The target is a DUF6883 domain-containing protein from Methylobacterium, and the sequence used here may be just one domain of it. Its binding site spans an exposed strand edge, the N-terminal loop leading into it, a neighbouring helix and a sheet face carrying aromatic and charged side chains.

Target sequence: MTAAHPYPSAFTIPESKIAGYLLNLNSVDGAAKAGLLMRFGFSPDRPLELMDALGRHPSPSSWVAAFETPYGIKHYFEGPLSSPGGRTLRIRSVWQVDGDAKGGTARFVTLRPLPRPAEERR

Starting binder, a 90-residue minibinder: NPPPPPDKEEDLEILRMLERWLRENPNQEEQQPQQPQPQQYRVEYEKTPDGLTAIFRAENPPGYMTPTRARAEELVERYSRILEEMERQQ

Every structure and outcome here is computed, so effects on binding are plausible estimates and not measurements. Each round edits the incumbent, the best design so far, and is judged against it. Edited residues always belong to the binder.

## Round 1

Q: What follows from Lys47 to Arg, Leu52 to Lys, Tyr64 to Thr and Glu73 to Arg? Leu52 makes backbone hydrogen bonds with target Glu15, and Tyr64 lies against target Ala4, His5 and Pro6. Lys47 and Glu73 have no steady partners.

A: The set is predicted to be advantageous and becomes the incumbent. Lys52 keeps the backbone pairing, Thr64 touches only His5, Arg47 grazes target Leu48, and Arg73 stays free. Binder Tyr41 shifts to hydrogen-bond with target Tyr7, which may help, but no single edit can take the credit.

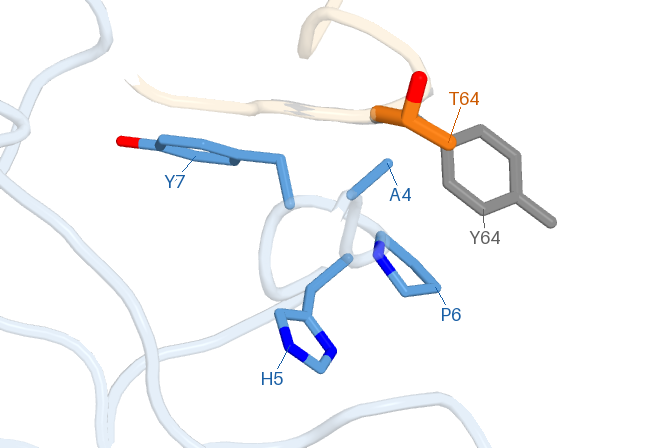
Tyr64 to Thr beside target Ala4, His5, Pro6 and Tyr7, with the old side chain gray, the new one orange and the target blue. Only one of the repeated predictions is pictured each time, with dashes for its possible hydrogen bonds; the text goes by what most predictions agree on, which may be fewer bonds.

## Round 2

Q: Helix residue Asp7 forms a salt bridge with target Lys33 and rests against target Arg112. How does Asp7 to Asn fare?

A: It comes out behind in the prediction. Asn7 still touches Arg112 but loses the salt bridge. The side chains are similar in size, so this basic patch probably prefers the negative charge.

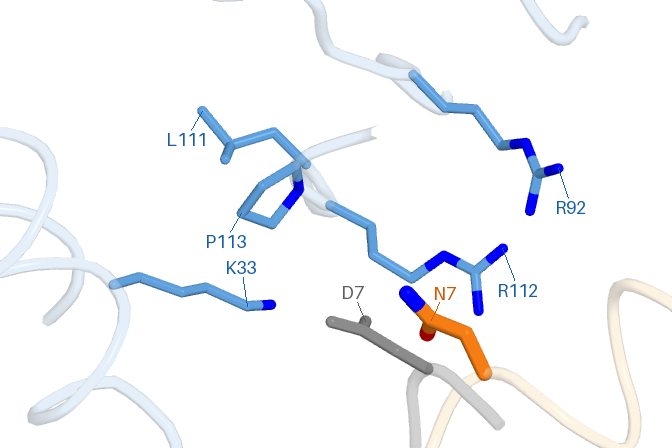
Asp7 to Asn near target Lys33, Arg92 and Arg112.

## Round 3

Q: What about Phe56 to Gln, Met65 to Arg, Leu75 to Glu and Arg78 to Tyr? Phe56 nestles among target Ile13, Asp52, Gly55 and Arg56, and Met65 against target Tyr7, Pro60 and Trp63. Leu75 touches target Val64, and Arg78 pairs with target Glu78.

A: These edits are predicted to be severely damaging. The binder has no reliable placement, so new contacts cannot be read. Making several hydrophobic contact residues polar at once is a likely cause.

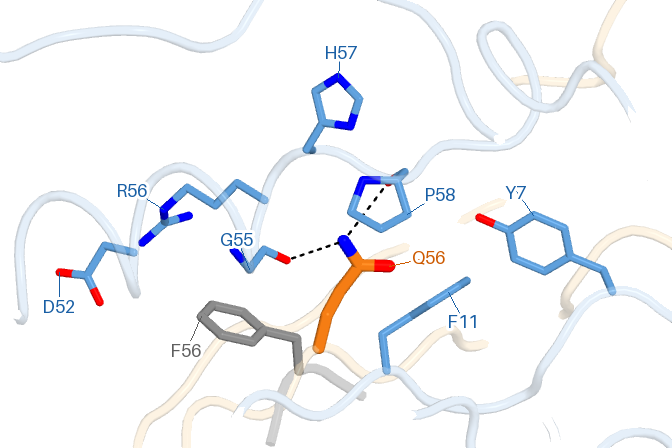
Phe56 to Gln with target Phe11, Asp52, Gly55 and Arg56.

## Round 4

Q: In the second helix, Tyr79 hydrogen-bonds to target Glu78 and Arg92, and Ile82 touches target Pro115. What do Tyr79 to Asp and Ile82 to Trp do?

A: The pair is predicted to be tolerated, with no clear change, so the incumbent stays. Asp79 forms a salt bridge with Arg92, and Trp82 covers target Leu114 as well as Pro115. These gains may simply offset the lost hydrogen bonds.

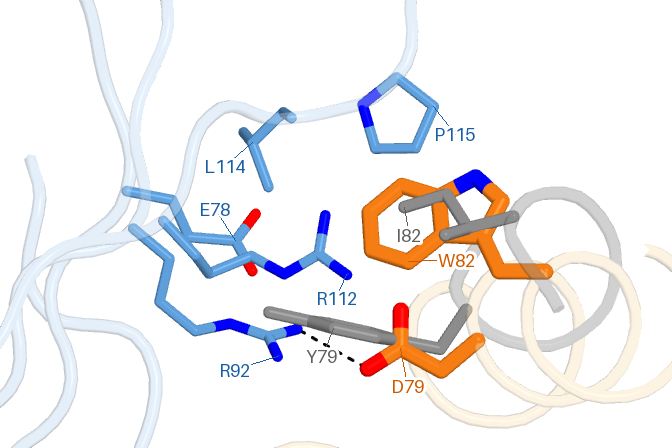
Tyr79 to Asp and Ile82 to Trp near target Glu78, Arg92, Leu114 and Pro115.

## Round 5

Q: How do Tyr41 to Trp, Tyr45 to Pro, Lys52 to Glu and Ile55 to Val fare? Tyr41 contacts target Tyr7, Ser59 and Pro60, while Tyr45 brushes target Leu48 and Arg56. Lys52 pairs with the backbone of target Glu15, and Ile55 touches target Thr12.

A: The design comes out far behind in the prediction. Trp41 moves to target Phe11 and Arg56, and Pro45 barely reaches the target. Glu52 and Val55 keep the old contacts. Proline may disrupt the binder's first strand, and Glu52 may repel Glu15, but neither effect is isolated.

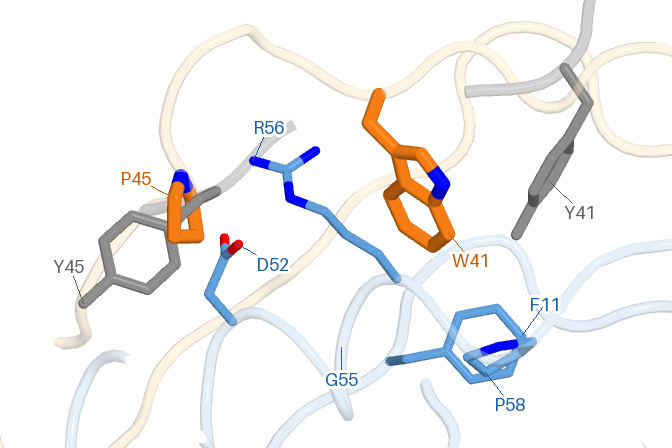
Tyr41 to Trp and Tyr45 to Pro near target Phe11, Asp52 and Arg56, with the old binder laid onto the new pose.

## Round 6

Q: What comes of Ile14 to Val, Thr53 to Leu, Ala58 to Leu and Thr66 to Val? On the target, Ile14 touches Tyr76 and Arg92, Thr53 touches Pro14, Ala58 pairs with Ser9, and Thr66 meets Ala4.

A: The prediction is about level, and the incumbent stays. Leu53 adds target Thr12, Leu58 adds target Tyr7 and Phe11, and Val66 keeps Ala4. However, Val14 loses Arg92 and binder Tyr41 lets go of Tyr7, so gains and losses may cancel.

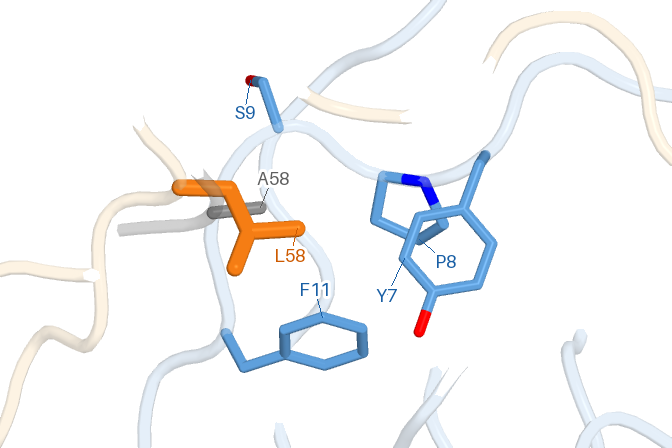
Ala58 to Leu beside target Tyr7, Pro8, Ser9 and Phe11.

## Round 7

Q: Arg20, in the first helix, leans on target Met1. What is the effect of Arg20 to Asn?

A: It is predicted to be tolerated but brings no gain, and is not kept. The shorter Asn20 has no steady partner, suggesting that this contact with the target's chain end is worth little.

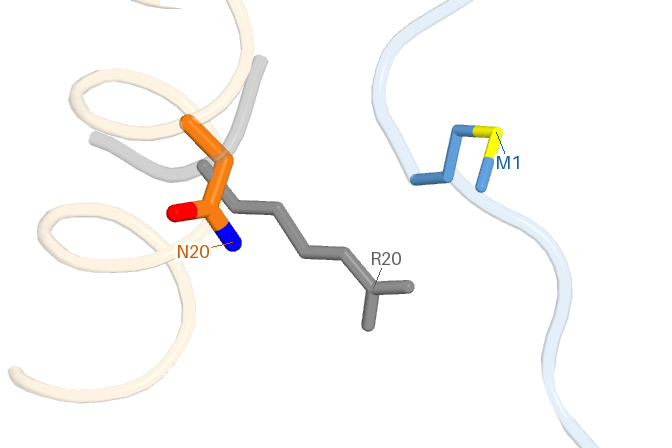
Arg20 to Asn near target Met1.

## Round 8

Q: Glu10 forms a salt bridge with target Lys74 and a hydrogen bond with target Tyr76. Met65 rests on target Tyr7, Pro60 and Trp63. What happens with Glu10 to Trp and Met65 to Ile?

A: Together they are predicted to be damaging. Ile65 keeps the same partners. Trp10 lies against target Lys74, Tyr76 and Val94 but loses the polar bonds, which makes it the likelier, though unproven, cause.

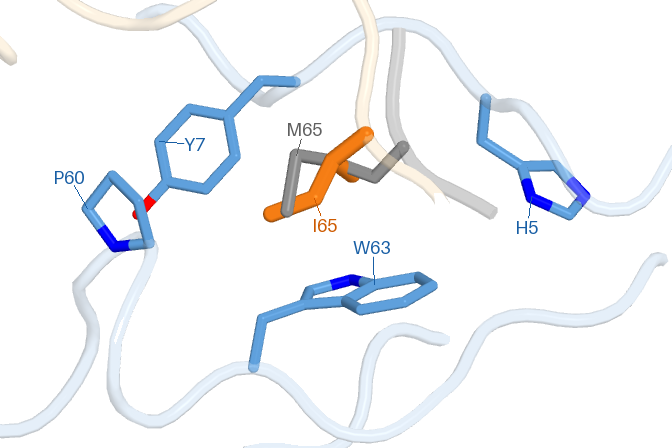
Met65 to Ile among target His5, Tyr7, Pro60 and Trp63.

## Round 9

Q: On the second strand, Phe56 sits between target Ile13 and the helix bearing target Asp52, Gly55 and Arg56. Binder Arg57 skims target Ser9 and Ala10. How do Phe56 to Leu and Arg57 to Glu fare?

A: A large setback: the pair comes out far behind in the prediction. Leu56 keeps the backbone bond to target Phe11 but packs only on Gly55, while Glu57 remains peripheral. Leucine probably underfills the ring's space, although the charge reversal could contribute.

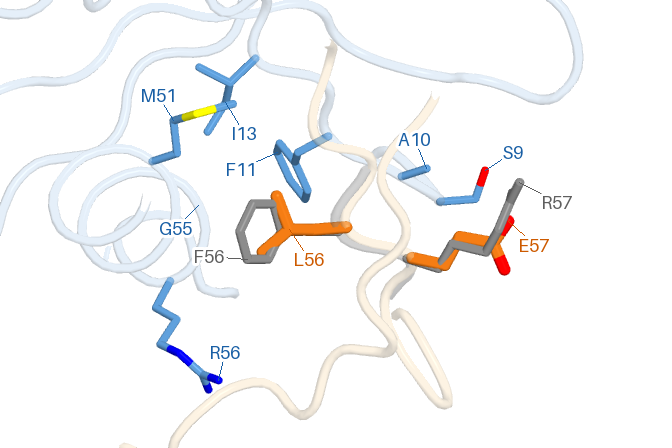
Phe56 to Leu and Arg57 to Glu with target Ser9, Ala10, Phe11, Ile13 and Gly55.

## Round 10

Q: Leu18, in the first helix, lightly touches target Phe67. What does Leu18 to Ala do?

A: The edit is predicted to be tolerated, leaving the incumbent in place. Ala18 makes no steady contact, while binder Glu13 picks up target Phe67 and Tyr76. The leucine's light touch seems dispensable.

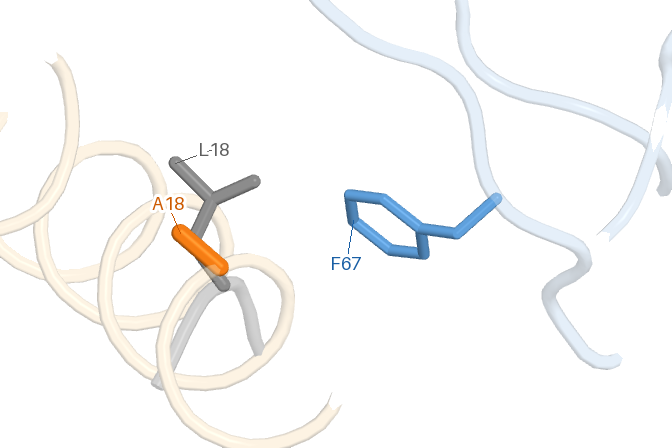
Leu18 to Ala near target Phe67.

## Round 11

Q: What about Tyr41 to His and Arg47 to Glu? Tyr41 hydrogen-bonds to target Tyr7 and packs against it and target Ser59 and Pro60. Arg47 just reaches target Leu48.

A: This pair comes out behind in the prediction. His41 keeps Ser59 and Pro60 but loses Tyr7, and Glu47 has no steady partner. The shorter ring or the reversed charge could be responsible.

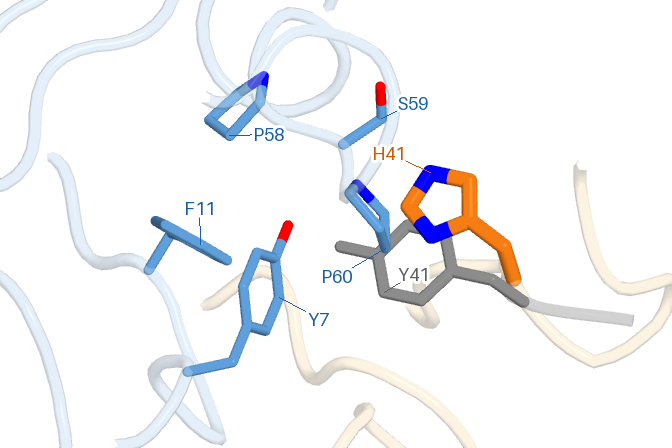
Tyr41 to His with target Tyr7, Ser59 and Pro60.

## Round 12

Q: Met17, in the first helix, rests on target Phe67. What follows from Met17 to Asn?

A: Asn17 is predicted to be advantageous and joins the incumbent. It still rests on Phe67, and binder Tyr79 loses its hydrogen bond to target Arg92. The contacts do not explain the gain.

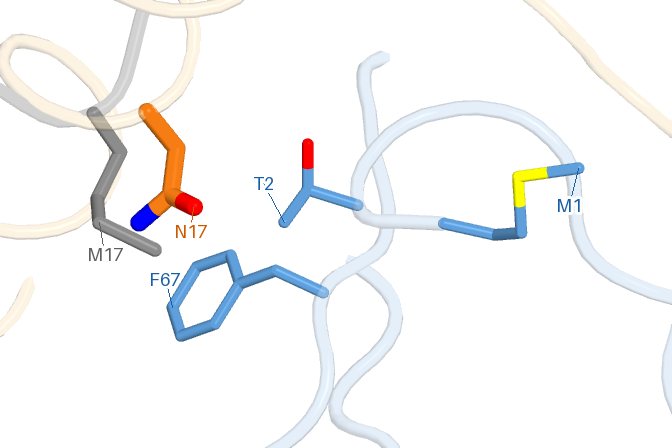
Met17 to Asn near target Met1, Thr2 and Phe67.

## Round 13

Q: What happens with Asn17 to Met, Arg47 to Lys, Lys52 to Leu and Thr64 to Tyr, all starting residues? On the target, Asn17 touches Phe67, Arg47 grazes Glu15, Leu48 and Met51, Lys52 pairs with Glu15, and Thr64 meets His5.

A: The reversal is predicted to be strongly damaging. Met17 adds target Ala65, Tyr64 regains target Ala4 and Pro6, Leu52 keeps the backbone pairing, and Lys47 loses contact. Elsewhere, binder Asp7 and Glu10 lose their salt bridges to target Lys33 and Lys74, and binder Tyr41 loses its hydrogen bond. These changes may outweigh the extra packing.

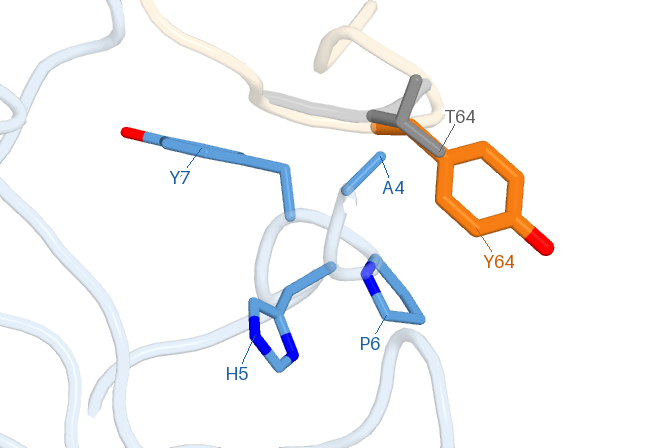
Thr64 to Tyr beside target Ala4, His5, Pro6 and Tyr7.

## Round 14

Q: Glu13 brushes target Phe67 and Tyr76, while Phe56 lies against target Ile13, Asp52, Gly55 and Arg56. How do Glu13 to Leu and Phe56 to Glu fare?

A: They come out far behind in the prediction. Leu13 packs on Phe67. Glu56 keeps the strand pairing but touches only target Phe11 and Gly55. As with glutamine and leucine, losing the aromatic ring is the probable cause, though position 56 never changes alone.

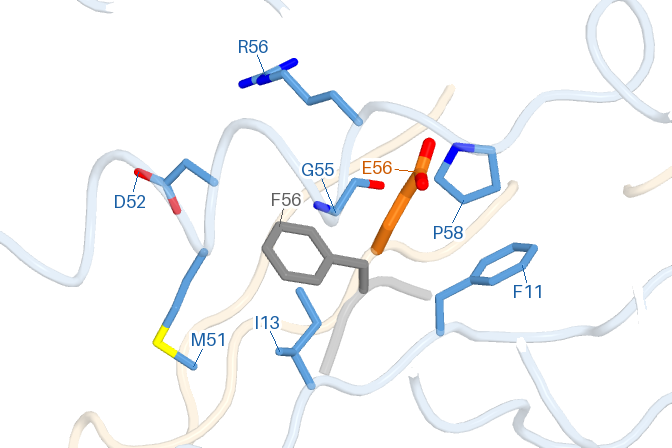
Phe56 to Glu among target Phe11, Ile13, Asp52, Gly55 and Arg56.

## Round 15

Q: Loop residue Gly63 makes a backbone hydrogen bond with target Tyr7. What does Gly63 to Ala do?

A: The added methyl group is predicted to be severely damaging. The backbone bond survives, but binder Asp7 and Glu10 lose their salt bridges to target Lys33 and Lys74. The loop may need a shape that glycine adopts most easily, with any strain shifting the wider interface.

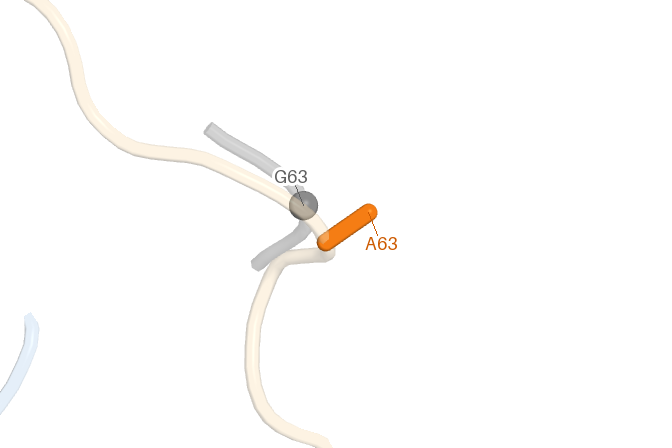
Gly63 to Ala, with no target residue close enough to be drawn.

## Round 16

Q: Ile14 touches target Tyr76 and Arg92, and binder Arg78 forms a salt bridge with target Glu78. What comes of Ile14 to Leu and Arg78 to Glu?

A: The pair comes out ahead in the prediction and is carried forward. Leu14 packs on target Phe67 and Tyr76. The new glutamate bridges to target Arg90, despite sitting near the target's own Glu78. Binder Arg20 and Glu24 engage target Met1, and binder Trp21 reaches Phe67. Better aromatic coverage, the new charge pairing or both may account for the gain.

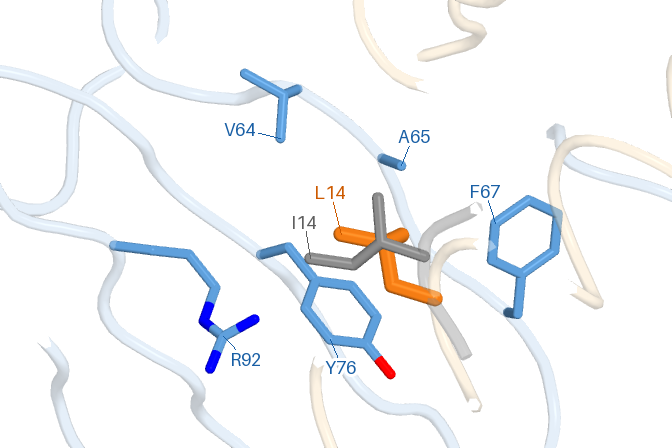
Ile14 to Leu near target Phe67, Tyr76 and Arg92.

## Round 17

Q: Loop residue Pro67 sits against target Ala3 and Trp63. How does Pro67 to Arg fare?

A: It is predicted to be damaging. Arg67 instead touches target Phe67 and hydrogen-bonds to the backbone of target Ala66. Proline's compact, rigid ring probably suits Trp63 better and steadies the loop.

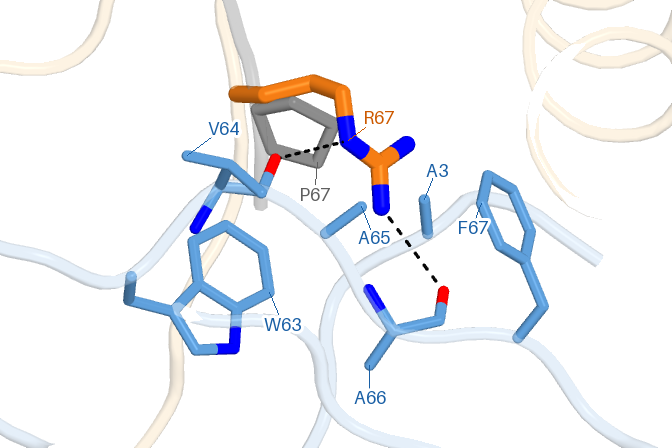
Pro67 to Arg with target Ala3, Trp63, Ala66 and Phe67.

## Round 18

Q: Arg57 skims target Ser9 and Ala10, and Leu75 packs on target Val64. What follows from Arg57 to Gln and Leu75 to Trp?

A: The design comes out behind in the prediction. Gln57 stays peripheral and Trp75 adds target Glu78, but binder Trp21 loses target Met1 and Phe67. The bulky ring may nudge the helices out of position.

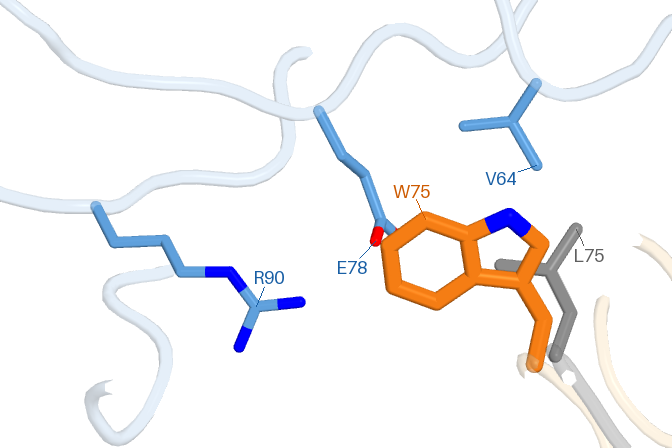
Leu75 to Trp near target Val64, Glu78 and Arg90.

## What this target wants

The best design comes from round 16 and carries Leu14, Asn17, Arg47, Lys52, Thr64, Arg73 and Glu78. It comes out far ahead of the start in the prediction, with a confidently modelled interface.

Final binder: NPPPPPDKEEDLELLRNLERWLRENPNQEEQQPQQPQPQQYRVEYERTPDGKTAIFRAENPPGTMTPTRARARELVEEYSRILEEMERQQ

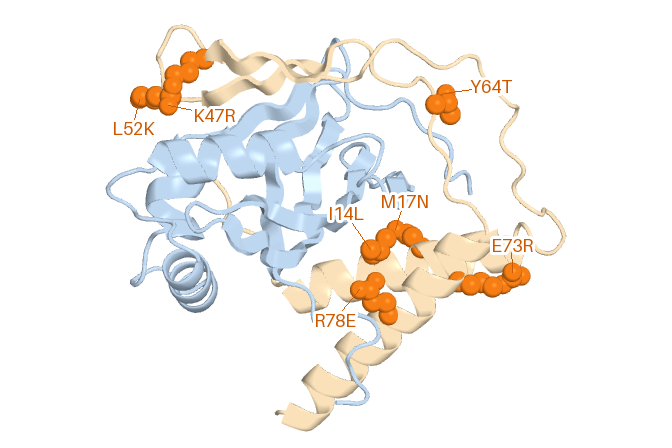
The final complex, with the target pale blue, the binder pale orange and side chains that differ from the start as orange spheres.

The predictions favor a binder whose residues 52 to 58 pair with the target's strand edge from Ser9 to Glu15, with aromatic Phe56 set against the adjoining helix. The following binder loop tracks the target's N-terminus, and does best with glycine at 63, proline at 67 and probably a hydrophobic residue at 65. Binder Tyr41 appears well suited to target Tyr7.

On the helices, the predictions favor acidic residues at binder positions 7, 10 and 78, facing target Lys33, Lys74 and Arg90, while binder Asp11, never edited, pairs with target Arg92 and Arg112. Binder Leu14 and Asn17 sit at target Phe67, and binder Leu75 at target Val64. Evidence is most direct for positions 7, 17, 63 and 67, which were edited alone. Binder positions 18 and 20 accept smaller residues, and 79 and 82 also allow change.

The predictions argue against replacing Phe56, adding a side chain at 63, neutralising Asp7, and probably putting proline in the first strand. Extra bulk that merely touches more of the target brings no dependable gain.